Designing a minibinder against the autoproteolytic subunit of DNA polymerase V

The target came from the autoproteolytic subunit of translesion error-prone DNA polymerase V of Cytophagales: MSKVVLLPVARKPLWLLFFETLVPAGFPSPAEDHRGIKLDLNRLLLPHPDSTYLVRVMGDSMTGGDSGIRDGALLAVDCSLKPQSDDVVIAVLEGEFTVKRLIQRGPSAWFLVPDNPCYPETSITQPDLFDVWGVVTHVVTETRRGRLSSHVRVS

The starting design was a 69-residue minibinder: GPEKVLWERKYARIIHDGENLIAIVKYKGETHTYRAKIKKPTKKELYTLLMLIREEYGEEAVPKVHPNL

Computed backbone of the complex, before any changes:
Amino acid sequence: MSKVVLLPVARKPLWLLFFETLVPAGFPSPAEDHRGIKLDLNRLLLPHPDSTYLVRVMGDSMTGGDSGIRDGALLAVDCSLKPQSDDVVIAVLEGEFTVKRLIQRGPSAWFLVPDNPCYPETSITQPDLFDVWGVVTHVVTETRRGRLSSHVRVS
Amino acid sequence: GPEKVLWERKYARIIHDGENLIAIVKYKGETHTYRAKIKKPTKKELYTLLMLIREEYGEEAVPKVHPNL
Repeated sequence: MSKVVLLPVARKPLWLLFFETLVPAGFPSPAEDHRGIKLDLNRLLLPHPDSTYLVRVMGDSMTGGDSGIRDGALLAVDCSLKPQSDDVVIAVLEGEFTVKRLIQRGPSAWFLVPDNPCYPETSITQPDLFDVWGVVTHVVTETRRGRLSSHVRVS
Repeated sequence: GPEKVLWERKYARIIHDGENLIAIVKYKGETHTYRAKIKKPTKKELYTLLMLIREEYGEEAVPKVHPNL
């Protein structure tokens, strides 16, 4: 069972340079000026900051699908969104938070589906034991281990 | 107003007093109290508060998020 760890979202803007033009094949020249725009990363990724939380994934139940979610990934979760079929959600099931794909297979047939086929699906048959807490809108995965933990815990 | 206990375990509880959602946590011999002005708390607000308490004080304070609703 994958665990989630709730982390607060900082509201301070983080301006980063965004390049809309593909970098040509070959090496960029240090003397060349690549035009870009500055984006506030928090506003780009978190349009509803008062209802958005950062969640750390523990476990591999979502590994192997098209979401890009691996053990240790950081998720942006928007609790203001109405969940739809095929969303990755943070759900409350039997008193525990879990990350799964929400799939509708009929008018009243809903399932929590791990993207990793080694894990079982869960049919939602008792709606009083199930809630969607929020919809995952973004996944952040480290290419160098440990950097996300340091930045996220500064809050 | 009359207080209603919405969730309670050995080291933490969440009550509503008619105007405020109040979390009370016993941690390392101290009592920590958090208050938010919410007249009609939703399940999402309760789950969010429970998750925040669990992250700050650990699983001993919030072993499962299973509110009385």

The target site included aromatic and aliphatic strand residues (Tyr53, Val55, Val92, Phe97, Trp133), acidic Glu96 and Asp131, and loops near both chain ends. All structures and binding outcomes here were predicted by computer, and none was measured in an assay. Swaps always refer to the binder, and target residues are labelled as such.

1. The first candidate had tyrosine in place of strand residue Asn20, phenylalanine in place of helix residue Met51 and leucine in place of loop residue Val65. The starting design, the current lead by default, had no reliable docking position from which to read contacts. Against that baseline, the swaps kept predicted affinity about level and were not retained.

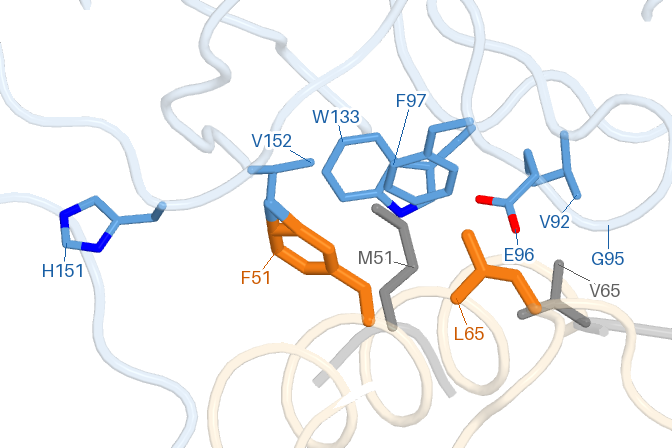
The Val65-to-leucine and Met51-to-phenylalanine swaps near target Val92, Phe97 and Trp133, with old side chains gray, new ones orange and target residues blue. Throughout, dashed lines are the polar contacts of just the one model drawn; only those that persist from model to model count as bonds in the text.

2. The helix received serine in place of Tyr47, phenylalanine in place of Thr48 and lysine in place of Glu55. These substitutions reduced predicted affinity. Placement on the target remained uncertain, so no contact could explain the loss.

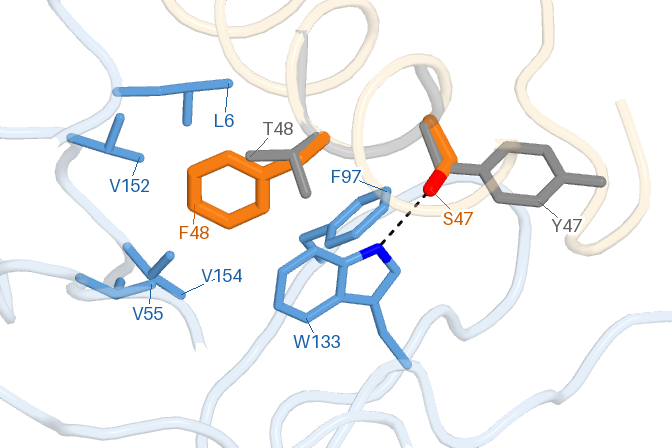
The Thr48-to-phenylalanine and Tyr47-to-serine swaps near target Phe97 and Trp133, with the old binder overlaid on the new pose.

3. This candidate carried phenylalanine in place of Met51, aspartate in place of Leu52 and methionine in place of Arg54, all helical. In silico, they lowered affinity, and docking stayed unresolved. Aspartate, a poor helix former, may have contributed.

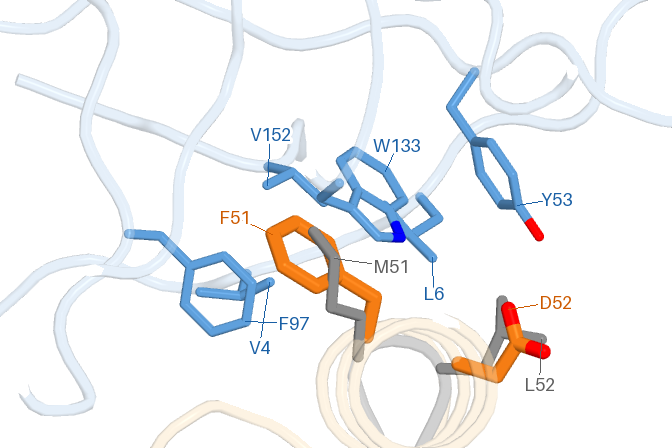
The Met51-to-phenylalanine and Leu52-to-aspartate swaps near target Tyr53, Phe97 and Trp133.

4. Next came methionine in place of Thr48 and leucine in place of Met51. This variant's modelled binding was weaker than the current lead's. Neither design docked convincingly, leaving the cause unknown.

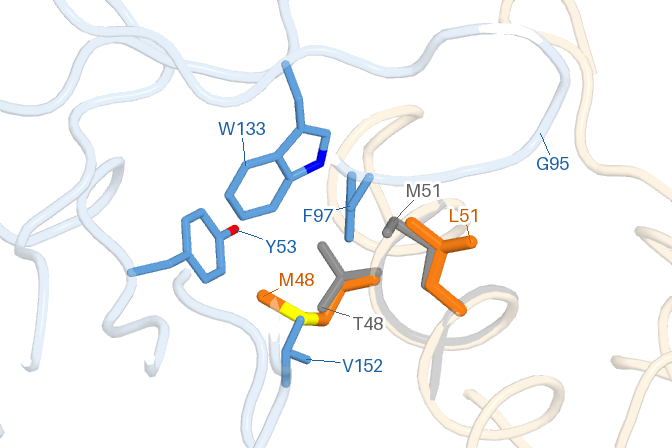
The Thr48-to-methionine and Met51-to-leucine swaps near target Tyr53 and Trp133, with the old binder overlaid on the new pose.

5. The helix was altered with leucine in place of Lys44 and valine in place of both Tyr47 and Met51. Its predicted grip loosened, still without a settled position. Beta-branched valines may have destabilized the helix.

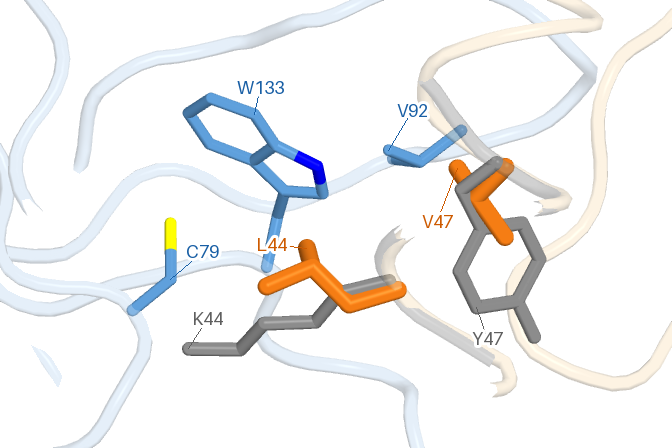
The Lys44-to-leucine and Tyr47-to-valine swaps near target Cys79, Val92 and Trp133, with the old binder overlaid on the new pose.

6. The starting design next took tyrosine in place of Trp7 and lysine in place of Arg35, both in strands, plus phenylalanine in place of Met51. Predicted affinity rose far above baseline, and this became the current lead. The binder now docked clearly, with Phe51 nestled among target Tyr53, Val55, Phe97, Trp133 and Val152. Tyr7 made no lasting contact, and Lys35 only grazed target Leu6. An aromatic ring plausibly suited that hydrophobic patch, but Phe51 had also appeared in candidates 1 and 3, so its companions evidently mattered.

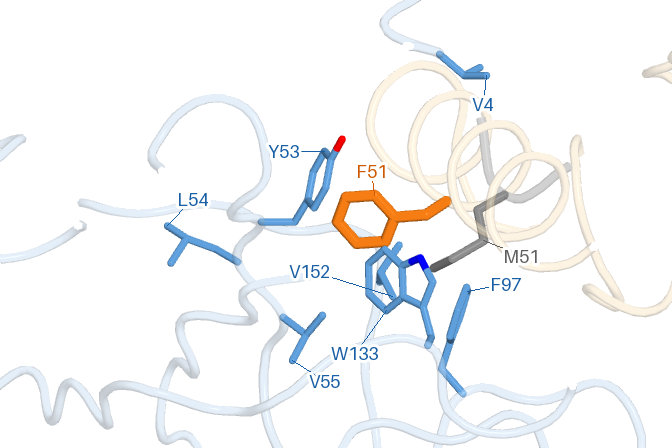
The Met51-to-phenylalanine swap among target Tyr53, Val55, Phe97, Trp133 and Val152.

7. Three helix swaps put alanine in place of Lys43, proline in place of Leu49 and aspartate in place of Glu56. The old residues had met target Phe130, Leu6 and, faintly, His151, respectively. The substitutions greatly reduced predicted affinity. Docking became uncertain, perhaps because proline interrupted the helix's backbone hydrogen bonding.

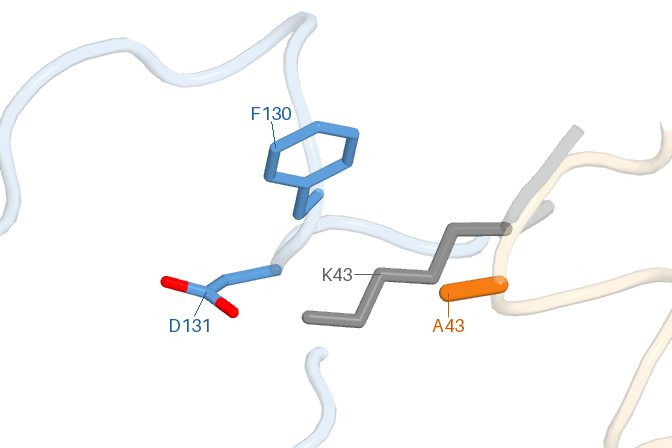
The Lys43-to-alanine swap near target Phe130 and Asp131, with the variant overlaid on the earlier pose.

8. The helix took phenylalanine in place of Leu52, leucine in place of Ile53 and arginine in place of Glu55. Leu52 had rested against target Tyr53, Ile53 had lacked a regular partner, and Glu55 had hydrogen-bonded to target Ser150, His151 and Val152. In silico, affinity fell sharply, and no dependable arrangement remained. Crowding at position 52 or charge reversal at 55 could have been responsible.

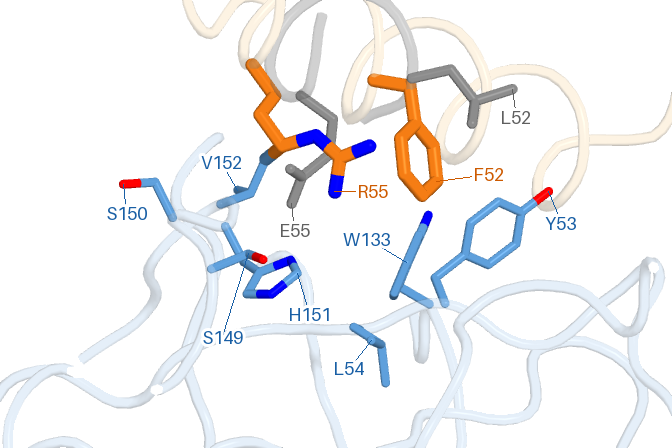
The Glu55-to-arginine and Leu52-to-phenylalanine swaps near target Tyr53, Ser150 and His151.

9. This candidate had arginine in place of helix residue Glu45, which had touched target Ser2 and Val4, and alanine in place of Val65, which had lain against target Val92, Gly95, Glu96 and Phe97. Its modelled binding was far weaker than the current lead's, and its position was unclear. Alanine probably covered too little surface, while arginine may have disrupted a hydrogen bond to target Ser2.

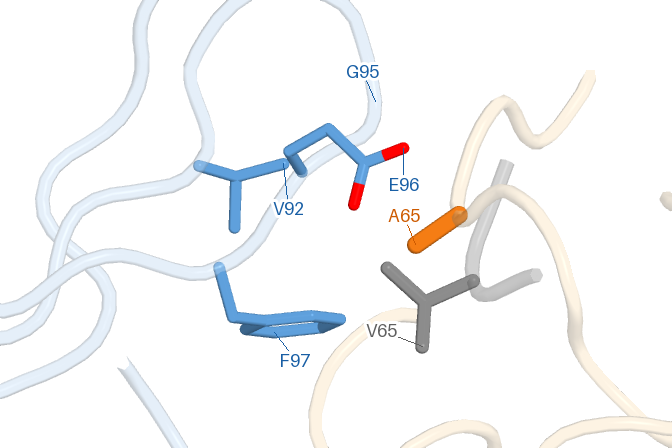
The Val65-to-alanine swap beside target Val92, Gly95, Glu96 and Phe97.

10. The binder was altered with glutamate in place of Lys43, tyrosine in place of Leu49 and leucine in place of Phe51. The originals had contacted target Phe130, Leu6 and the hydrophobic patch, respectively. The predicted grip loosened greatly, and reliable docking was lost. Leucine may have underfilled the patch, and glutamate may have repelled target Asp131.

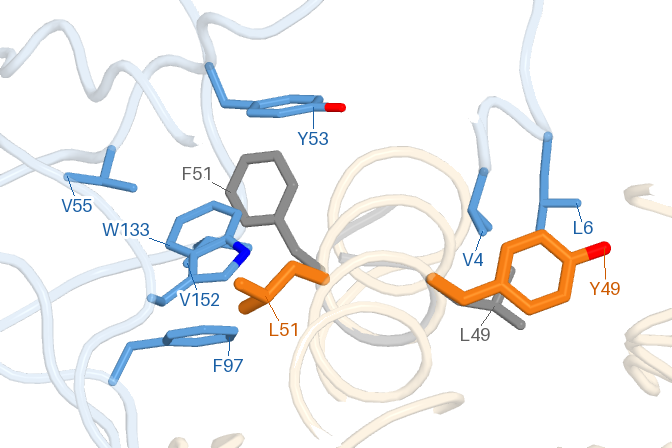
The Phe51-to-leucine and Leu49-to-tyrosine swaps near target Leu6, Tyr53 and Phe97, with the variant overlaid on the earlier pose.

11. Next came arginine in place of Tyr47 and alanine in place of Arg54. Tyr47 had leaned on target Val92 and Trp133 and hydrogen-bonded to target Phe130's backbone, while Arg54 had formed a salt bridge with target Glu96 and touched target Val152. Predicted affinity dropped far below baseline, with no trustworthy placement. Replacing an aromatic ring with a charge beside hydrophobic residues was a plausible cause, though it was not tested alone.

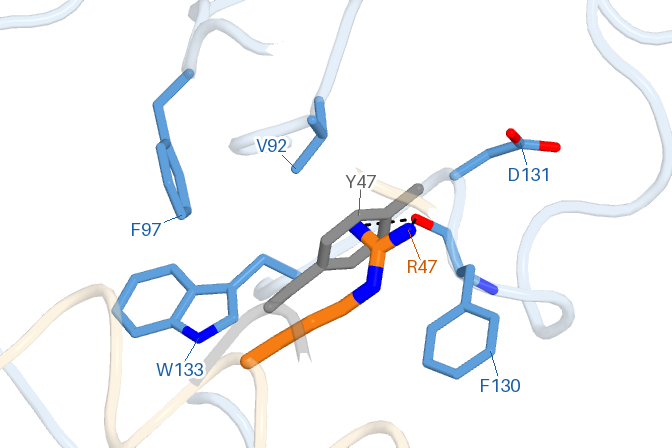
The Tyr47-to-arginine swap near target Val92, Phe130 and Trp133.

12. A single swap put leucine in place of Val65, which had contacted target Val92 and Gly95 through Phe97. The substitution was roughly neutral for predicted affinity and was not kept. Leucine preserved those contacts and a backbone hydrogen bond to target Gly95, suggesting that either aliphatic side chain fitted.

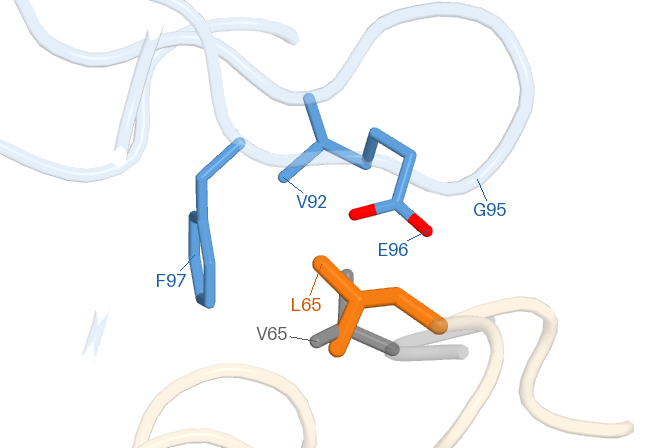
The Val65-to-leucine swap beside target Val92, Gly95, Glu96 and Phe97.

13. Leucine in place of Val65 returned, alongside valine in place of loop residue Ile38, which had touched target Val4, and methionine in place of Arg54, the partner of target Glu96. In silico, affinity rose, and all three entered the current lead. Met54 gave up the salt bridge and lay against target Phe97 and Val152, possibly extending the hydrophobic interface. Val38 had no regular contact, and Leu65 kept valine's partners. Elsewhere, Glu59 gained a hydrogen bond to target Arg153's backbone, while Glu55 lost those to target Ser150 and His151. Since Leu65 alone had been neutral, the gain probably involved the other swaps.

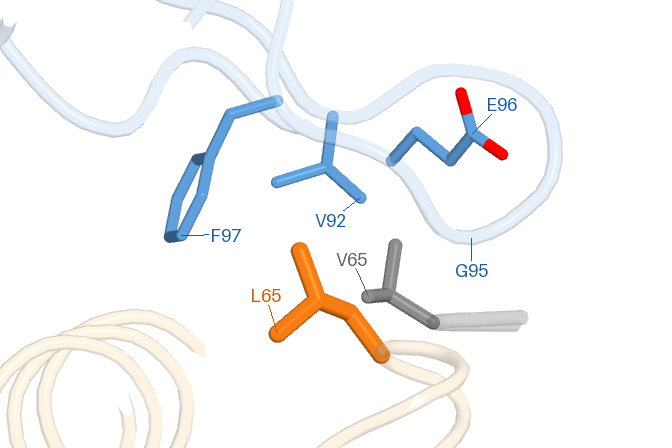
The Val65-to-leucine swap with target Val92 and Gly95 through Phe97.

14. This candidate had lysine in place of Asn68, a loop residue without a consistent target partner. Its modelled binding was stronger than that of the current lead, which it replaced. The binder shifted on the target, but Lys68 also lacked a partner, so direct contacts did not explain the gain.

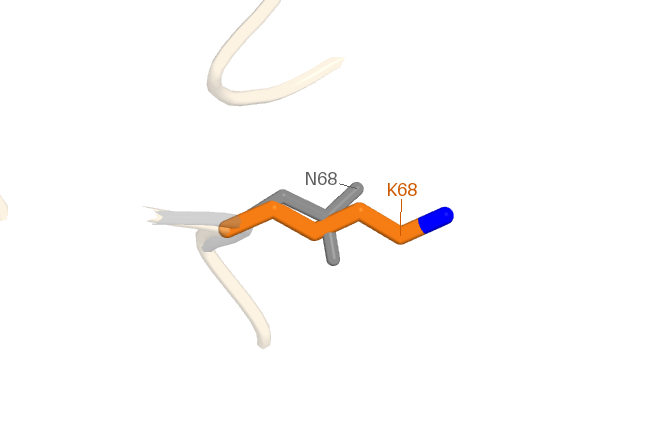
The Asn68-to-lysine swap, with the old binder overlaid on the new pose and no target residue near enough to draw.

15. The binder was altered with histidine in place of Lys37, a strand residue with no stable contact, and glutamine in place of Lys43, by now salt-bridged to target Asp131. Its predicted grip loosened. Gln43 made no lasting contact, and Tyr47 lost its hydrogen bond to target Asp131, suggesting that the positive charge had helped secure this edge.

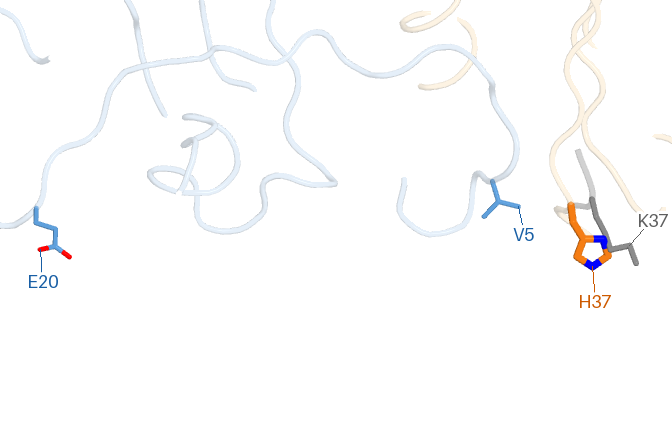
The Lys37-to-histidine swap near target Val5 and Glu20.

16. One strand received histidine in place of Leu21, which had not consistently touched the target. Predicted affinity fell far below baseline, and docking became unreliable. Lost interface contacts at this position could not explain that, but a polar ring may have disturbed the binder's own packing.

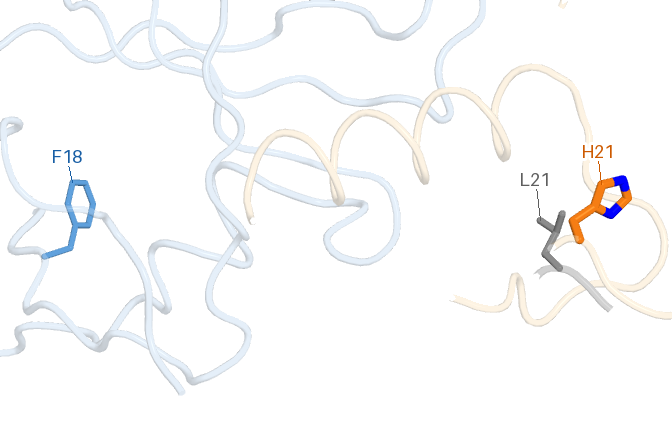
The Leu21-to-histidine swap near target Phe18.

17. This candidate carried phenylalanine in place of His32, an unengaged strand residue, and isoleucine in place of Lys44, which had hydrogen-bonded to target Cys79's backbone and lain against target Trp133. The substitutions reduced predicted affinity. The binder shifted, Phe32 met target Lys3, and Ile44 merely brushed target Cys79, Val132 and Trp133. Beta-branched isoleucine may have fitted poorly, though neither swap was isolated.

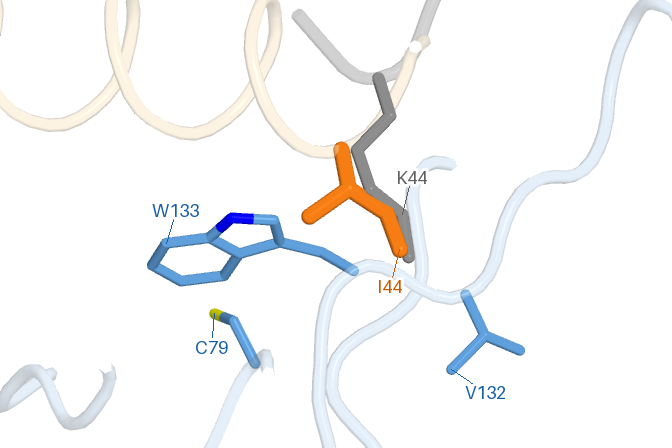
The Lys44-to-isoleucine swap near target Cys79, Val132 and Trp133.

18. Two loop swaps put asparagine in place of Tyr11 and isoleucine in place of Pro67, neither previously in steady contact with the target. In silico, affinity rose, and both joined the current lead. The new residues also stayed unengaged, but the binder shifted and Lys44 settled against target Cys79, so any benefit was probably indirect.

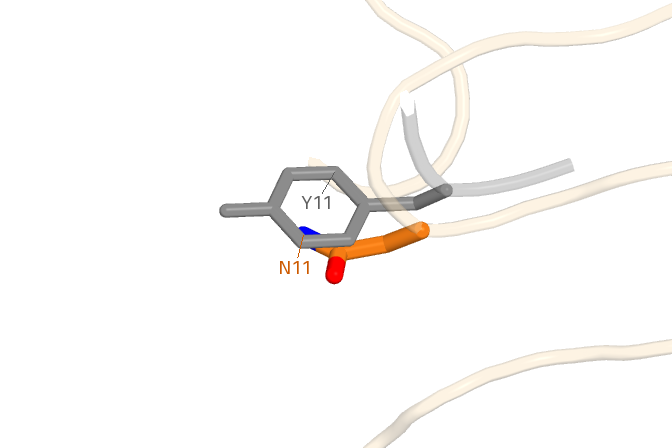
The Tyr11-to-asparagine swap, with no target residue near enough to draw.

19. This candidate had tryptophan in place of strand residue Tyr34, which had grazed target Val4, and glycine in place of Lys44, which had engaged target Cys79 and Trp133. Its modelled binding was on par with that of the current lead, which stayed. Trp34 rested against target Val5, while Gly44 scarcely reached target Trp133. Either a gain offset a loss, or Lys44 mattered less than its contacts suggested.

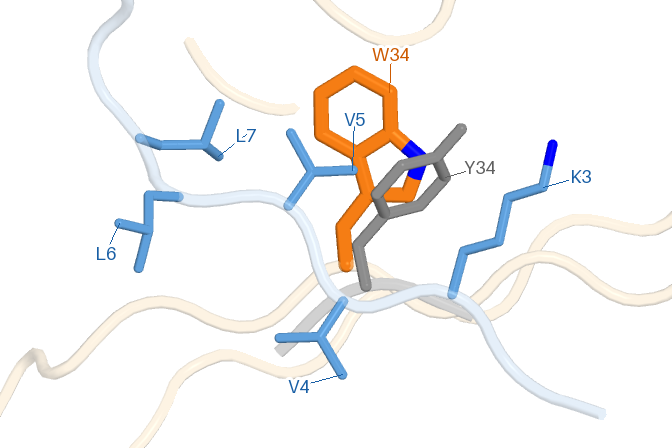
The Tyr34-to-tryptophan swap near target Val4, Val5 and Leu6.

The best design overall was candidate 18, which accumulated the swaps of candidates 6, 13, 14 and 18 and was predicted to bind far better than the start, through a confidently modelled interface: GPEKVLYERKNARIIHDGENLIAIVKYKGETHTYKAKVKKPTKKELYTLLFLIMEEYGEEAVPKLHIKL

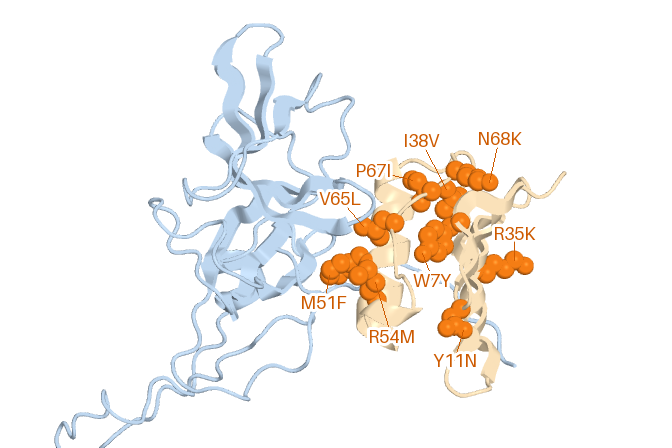
The final complex, with the target pale blue, the binder pale orange and side chains that differ from the start as orange spheres.

The predictions favored a helix presenting a hydrophobic face to the target's strands. Aromatic Phe51 sat among target Tyr53, Val55, Phe97, Trp133 and Val152, flanked by nonpolar Leu52 and Met54. Tyr47 combined ring packing with a hydrogen bond to target Asp131, and Thr48 hydrogen-bonded to target Trp133. In the following loop, valine or leucine at position 65 covered target Val92 and Phe97 while its backbone paired with target Gly95.

Around the rim, the predictions favored complementary charges: Lys43 with target Asp131, Lys64 with target Glu96, and Glu59 with target Arg153. They also favored Leu21, Lys68 and the Asn11 and Ile67 pair, despite their lack of steady contacts. They disfavored histidine at 21 and, on evidence from combined swaps, loss of the rings at 47 and 51, loss of the positive charge at 43, alanine at 65, and proline within the helix.